# Designing a minibinder for a SnoaL-like protein

The target is a SnoaL-like domain-containing protein from Burkholderia pseudomallei.

Target sequence: MSNNMQTVRESYEAFHRRDLPGVLAALAPDVRWTHPDGMSPYGLGGTKHGHDEVIAFIRHVPTHIAEMRLAPDEFIESGERIVVLGTRRVTAVNGRSATLKFVHVWRFENGRAVTFEDHFDTAEMIRLITA

Starting binder: SAFEEMLELIEQLKEAQASGDTEKVEEVLDEMEKVIDDYAKNASEEEVEAFMAKLKEALSDEDGDANWTLAAIIYLALSRIQSRDQ

Predicted starting complex, target first:
């Protein structure tokens, strides 16, 4: 297992433990951390720059999402990129739950992610959090 | 105390989420930030981290993601303290 792949796997384990410093340790200080623009009306979209903006995004999540559990399934490494395919169980503040697919795209420099992208069907997510 | 205030706010957060009141959720999150910022004015980084650890011990597994939210609020407060000292 490459060092970058180990870092990615450890980041998901930290997420499971709700270990925020462990999640941030995978990210470069100047990381570009991106969610689809379609989520921007809910404060959950766009590109965040650096750890403080990532943390501010996470602080905002409970406005719409009460619980999220990630289940990464497939890890694909190519050069400095790691693509992770999986599902997540999302419980919205309105009490509704669904299992939704995600794709995470990580790009590494010097052992830390300099970009991270969360790709998913925003129509499904928006229906879940706004119903 | 700040500890007791935070425990009450965590309960208010859960109640606001259960009612679907997103505006109230934001208000409670803002108040949690104020309590932590006030506490941190005269506390060391180690004392703030110990305060967080004590709050997390007081939360049960049934409180689920409250620990995640609490961590975000506390680490934003620590970052604000550190940036003032740079």
């Amino acid at each position: 297992m490459s060092n970058n792949m180990q870092t990615v796997r450890e980041s998901y384990e930290a997420f499971h433990r709700r270990d925020l410093p462990g999640v941030l340790a995978a990210l470069a200080p100047d990381v570009r951390w991106t969610h689809p623009d379609g989520m921007s009306p809910y404060g959950l979209g766009g590109t965040k720059h650096g750890h403080d903006e990532v943390i501010a995004f996470i602080r905002h999540v409970p406005t719409h999402i009460a619980e999220m559990r990630l289940a990464p399934d497939e890890f694909i490494e190519s050069g400095e990129r790691i693509v992770v395919l999986g599902t997540r169980r999302v419980t919205a503040v309105n009490g509704r739950s669904a299992t939704l697919k995600f794709v995470h795209v990580w790009r590494f420099e010097n052992g830390r992610a300099v970009t991270f992208e969360d790709h998913f069907d925003t129509a499904e997510m928006i229906r879940l959090i706004t119903a | 105390s700040a500890f007791e205030e935070m425990l009450e706010l965590i309960e208010q957060l859960k109640e606001a989420q259960a009612s679907g009141d997103t505006e109230k959720v934001e208000e409670v999150l803002d108040e949690m930030e104020k309590v932590i910022d006030d506490y941190a004015k005269n506390a060391s980084e180690e004392e703030v981290e110990a305060f967080m650890a004590k709050l997390k011990e007081a939360l049960s597994d049934e409180d689920g993601d409250a620990n995640w939210t609490l961590a975000a609020i506390i680490y934003l407060a620590l970052s604000r303290i550190q940036s003032r000292d740079q």

All structures and outcomes here are computed predictions, not measurements.

## Helix 2 and its neighbours

The binder is altered by E26K/L29F/K56R, and its predicted grip loosens greatly. In the start, binder E26 forms a salt bridge with target R59 and hydrogen bonds to target H60 and T63, while binder L29 rests on target R59 and P62. Position 56 has no lasting contact. The variant cannot be placed reliably. Lysine facing arginine is a plausible cause, but no edit is isolated.

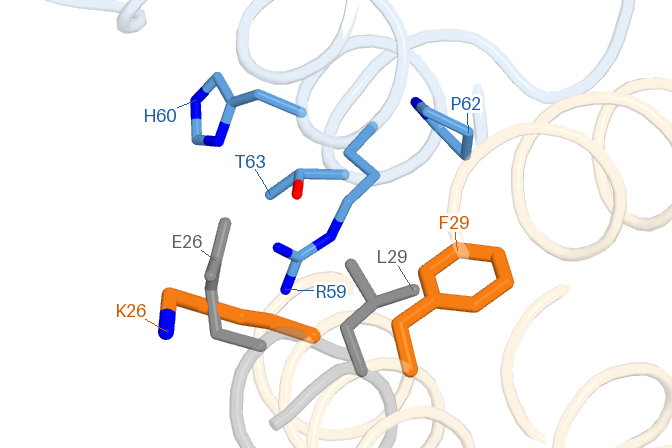
E26K and L29F near target R59, H60, P62 and T63, with old side chains gray, new ones orange and target residues blue. Only one of the repeated predictions is pictured each time, with dashes for its possible hydrogen bonds; a bond that most other predictions lack is treated as absent in the text.

In the E26N variant, the predicted interaction is preserved. Asparagine loses the links to target R59 and H60 but still hydrogen bonds to T63. The charge seems dispensable, perhaps because binder D30 and E33 also pair with R59. The start remains the running best.

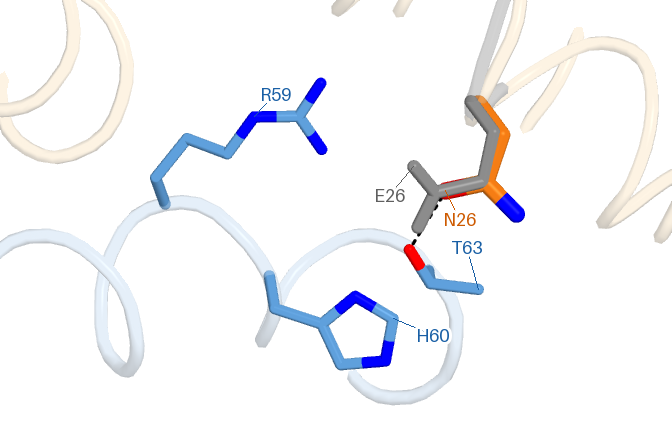
E26N beside target R59, H60 and T63.

Computed for S79F: essentially unaltered binding. On helix 4, serine's hydrogen bond to target D52 gives way to a ring lying against that residue. The site appears tolerant, but the edit is not kept.

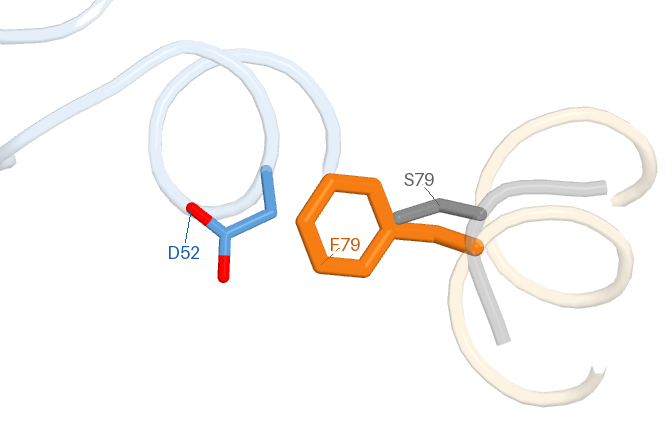
S79F beside target D52.

With Q17L/L29A/E33R included, the binder is expected to fall far short of the running best. Binder Q17, on helix 1, hydrogen bonds to the backbone of target P62, which a leucine side chain cannot do. Alanine shortens position 29, and arginine replaces an acidic partner of target R59. Any of these could explain why no dependable complex emerges.

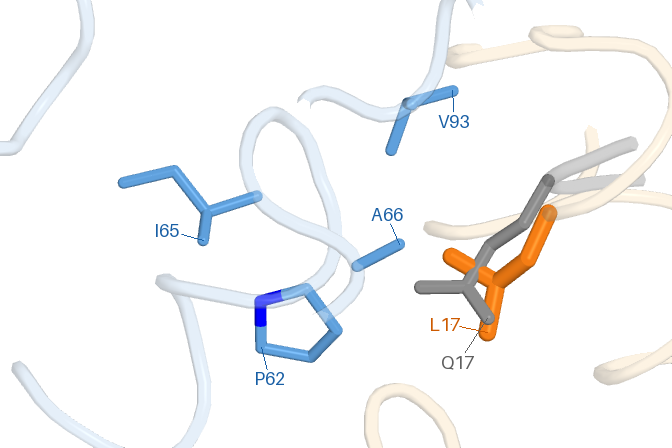
Q17L near target P62, I65, A66 and V93, with the variant laid onto the earlier pose.

In this model, V25S appears to leave the binder much worse at binding. Valine sits against target T63, and with smaller, polar serine the binder finds no convincing position. This lone edit suggests that nonpolar bulk matters here.

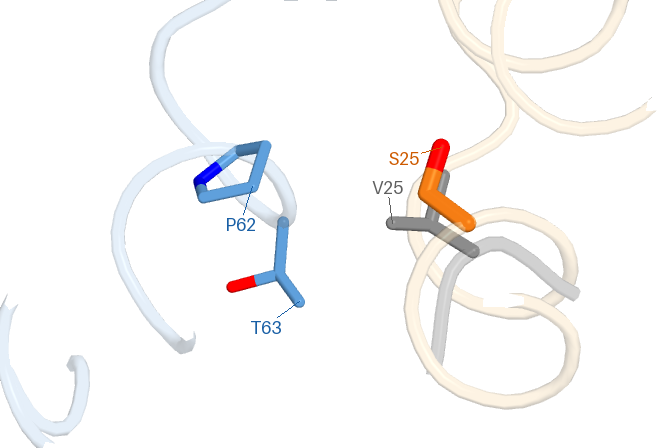
V25S near target P62 and T63.

## Helix 4, from target R18 to D52

The binder is altered by W68H, and its modelled grip loosens sharply. Tryptophan spreads across target F15, R18, D19, L20, V23 and I58, a largely hydrophobic patch. Histidine is smaller and more polar, probably a poor match for that surface, and the binding arrangement becomes uncertain.

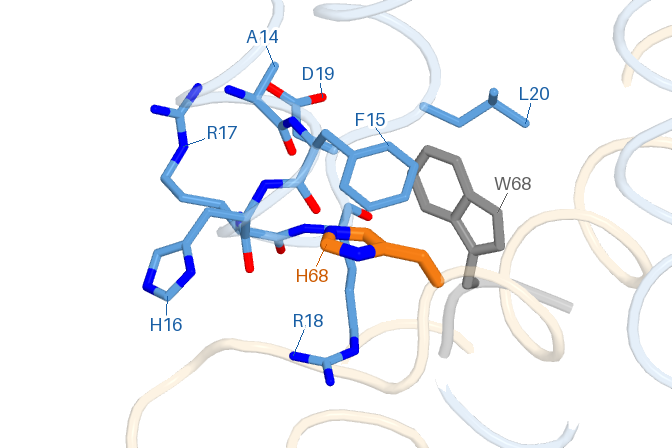
W68H near target F15, R18, D19 and L20, with the variant laid onto the earlier pose.

In the L29N/S79R variant, the predicted interaction is weakened. Asparagine puts a polar group where leucine meets target R59 and P62. Arginine could in principle pair with target D52, but no trustworthy structure shows it doing so, and the two effects cannot be separated.

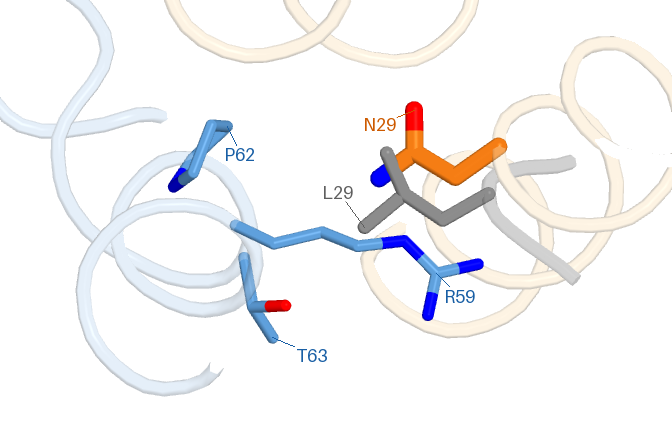
L29N near target R59, P62 and T63.

Computed for W68F/A71E: much tighter binding. Phenylalanine keeps contact with target F15, R18, L20 and V23 while giving up D19 and I58. Glutamate retains alanine's contact with target L20 and adds a hydrogen bond to its backbone, though it approaches the like charge of D19. A compact, wholly nonpolar ring may suit the patch, but the new bond could also contribute. Both edits enter the running best.

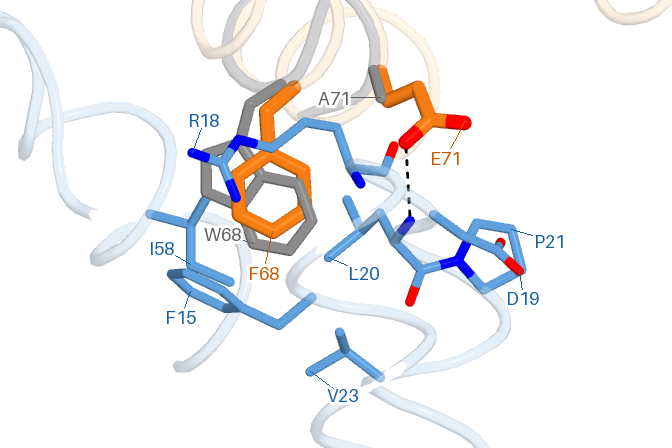
W68F and A71E among target F15, R18, D19, L20, V23 and I58.

With D65E/S83K included, the binder is predicted to outbind the running best. Glutamate preserves aspartate's salt bridge to target R18 and hydrogen bond to the M68 backbone, and its longer chain also leans on R18, although its charge lies near target E67. Lysine forms a salt bridge with target D52, where serine had no lasting contact. Either gain may outweigh binder L29 losing touch with target P62. Both edits are carried forward.

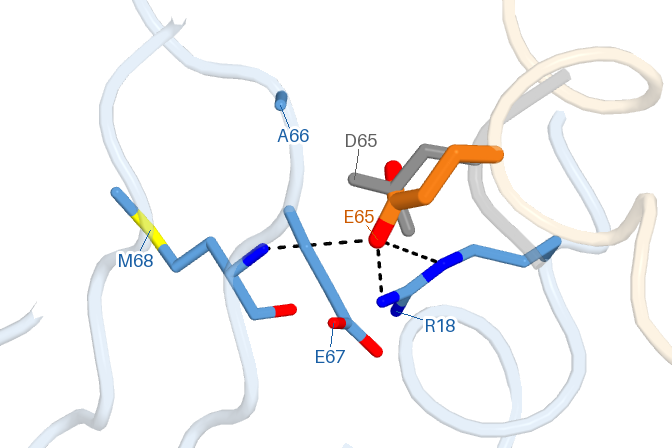
D65E beside target R18, A66, E67 and M68.

In this model, E71T appears to leave the binder better at binding. Threonine gives up the backbone hydrogen bond but stays against target L20 and removes the negative charge near D19. Binder Y75 also gains contact with target L24 and I55. Less repulsion and closer packing are the likely benefits, and T71 joins the running best.

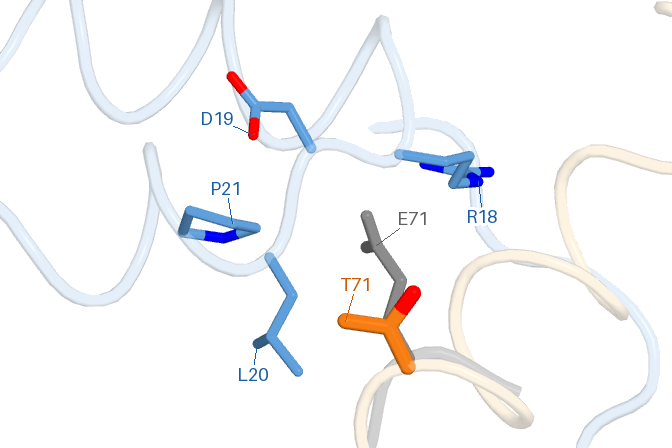
E71T beside target R18, D19, L20 and P21.

## Around target R59 and P62

The binder is altered by Q17R/K56L, and its predicted grip becomes far looser. Arginine loses glutamine's hydrogen bond to the target P62 backbone and only grazes A66 and V93. Binder V25 also slips off target T63. Position 56 stays out of steady contact, so suspicion falls on Q17R, though an indirect effect of K56L remains possible.

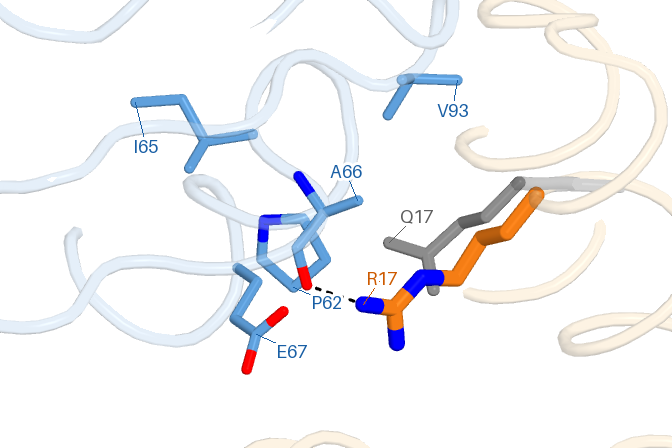
Q17R near target P62, I65, A66 and V93.

In the A72V/I73V variant, the computed interaction is greatly weakened. Binder residue 72 moves from target R59 to P62, and residue 73 loses its faint contact with R59. The whole binder shifts: its F68 gains target V61 and E67, but its E65 loses the salt bridge to target R18. Branched valine may be too bulky at 72, although it is not tested alone.

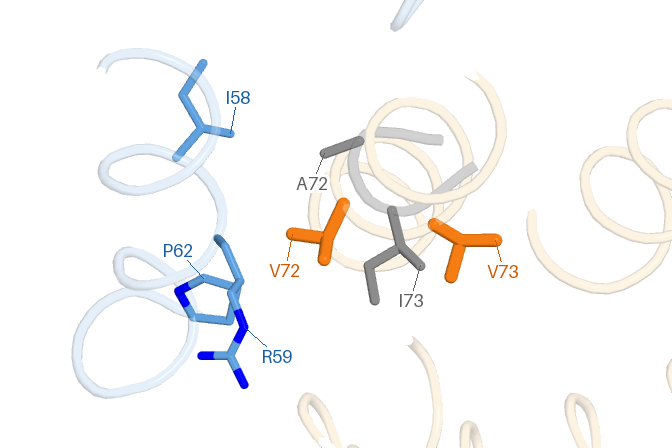
A72V and I73V near target I58, R59 and P62, with the old binder laid onto the new pose.

Computed for L29Q/T69Y: much weaker binding. Glutamine stays against target R59 and hydrogen bonds to its backbone, while tyrosine extends threonine's contact with target P62 to I58 and V61. However, binder Q17 loses its bond to P62, and binder V25 moves from T63 to P62. The new contacts seem to displace more useful ones.

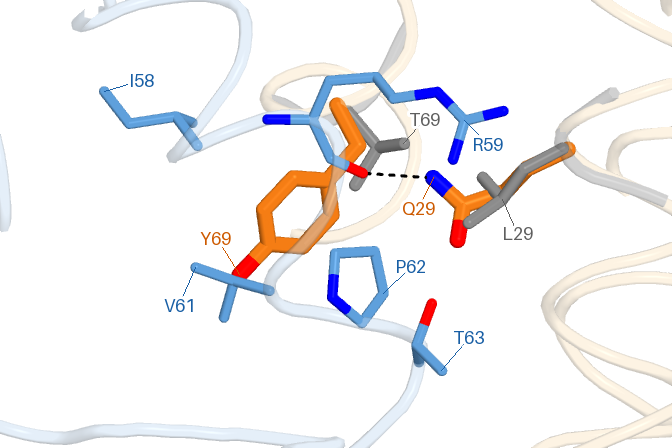
L29Q and T69Y near target I58, R59, V61, P62 and T63.

With Q17Y/L29H included, the binder is expected to underperform the running best by a wide margin. Rings replace both the glutamine bonded to target P62 and the leucine against target R59. Crowding is conceivable, but the modelled complex is too uncertain to show it.

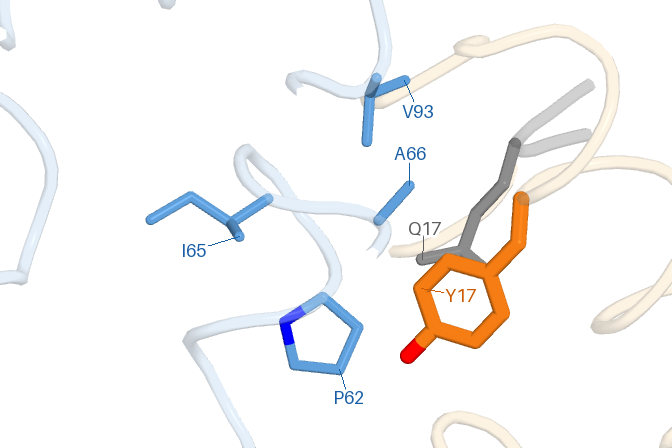
Q17Y near target P62, I65, A66 and V93, with the variant laid onto the earlier pose.

## The edge by target T63 and V93

In this model, V25S/L29V appears to leave the binder far worse at binding. Valine at 29 still reaches target R59, but serine leaves T63 and merely brushes P62 and V93. Binder E26 loses its hydrogen bond to T63, and binder L76 parts from R59. This agrees with the predicted cost of V25S alone.

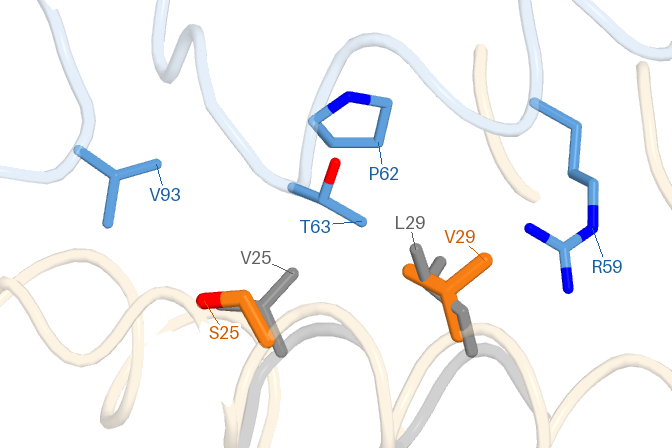
V25S and L29V near target R59, P62, T63 and V93.

The binder is altered by V25I/V28T/Q82R, and its predicted grip tightens. Isoleucine keeps valine's contact with target T63 and also reaches V93. Positions 28 and 82 make no sustained target contact before or after, so the added nonpolar reach is the likeliest explanation, though it is not isolated. All three edits are kept.

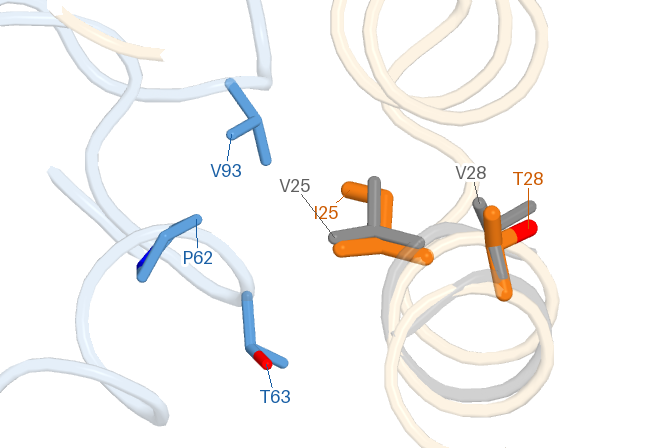
V25I and V28T near target P62, T63 and V93.

In the I25K/F68Y variant, the predicted interaction is severely weakened. Lysine brings charge to the contact with target T63 and V93. Tyrosine adds a hydroxyl to the ring that now lies against target F15, R18, L20 and I58. Either could disrupt nonpolar packing, and no reliable arrangement is found.

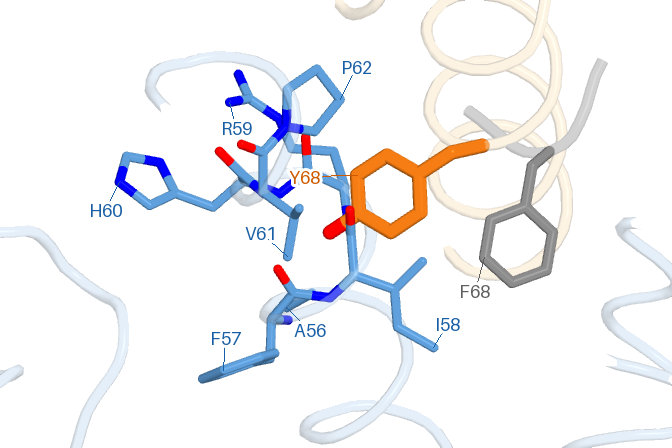
F68Y near target I58, R59, V61 and P62, with the variant laid onto the earlier pose.

Computed for Q17R/E26L/A58K: weaker binding. Arginine trades the hydrogen bond to target P62 for bonds to the backbones of I65 and A66. Leucine touches target T63 but loses glutamate's hydrogen bond there and its salt bridge to R59. Binder position 58 has no steady contact either way. The new bonds apparently do not repay the losses, and the running best stands.

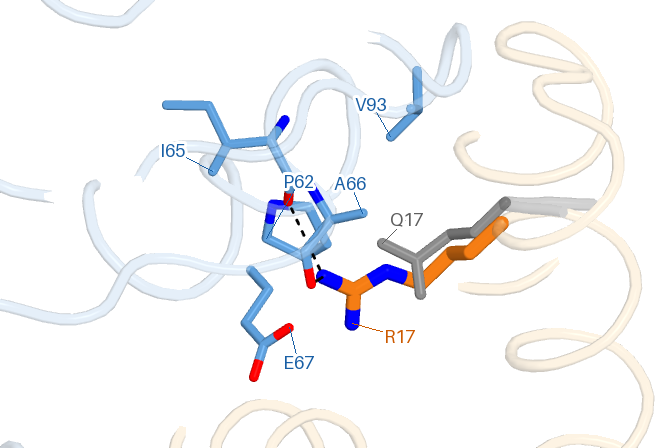
Q17R beside target P62, I65, A66 and V93.

## What this target wants

The best design overall comes from the V25I/V28T/Q82R variant and is predicted to bind far better than the start, with a confidently modelled interface. Relative to the start, it carries V25I/V28T/D65E/W68F/A71T/Q82R/S83K.

Final binder: SAFEEMLELIEQLKEAQASGDTEKIEETLDEMEKVIDDYAKNASEEEVEAFMAKLKEALSDEDGEANFTLTAIIYLALSRIRKRDQ

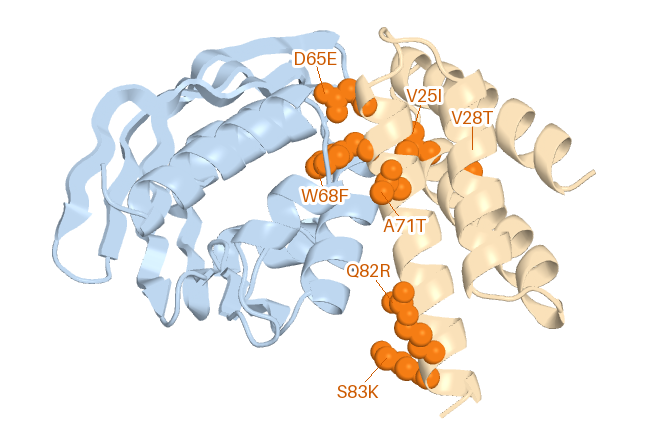
The final complex, with the target pale blue, the binder pale orange and changed side chains as orange spheres.

On helix 4, the predictions favor a nonpolar aromatic ring at binder position 68 against target F15, L20 and I58, with uncharged T71 beside L20. Binder Y75 and L76 extend the packing to target I55. Complementary charges flank this core, with binder E65 meeting target R18 and binder K83 meeting target D52.

On helix 2, they favor a branched hydrophobic residue at 25 against target T63 and V93, and L29, D30 and E33 around target R59. Position 26 tolerates neutral asparagine, which keeps the hydrogen bond to T63. On helix 1, they favor retaining Q17 and its bond to the target P62 backbone.

The clearest things to avoid are serine at 25, histidine at 68 and a negative charge at 71. Replacing Q17 or L29, enlarging T69 or A72, and making 26 or 33 positive also accompany weaker predicted binding, but only in combined edits, so those warnings are less certain.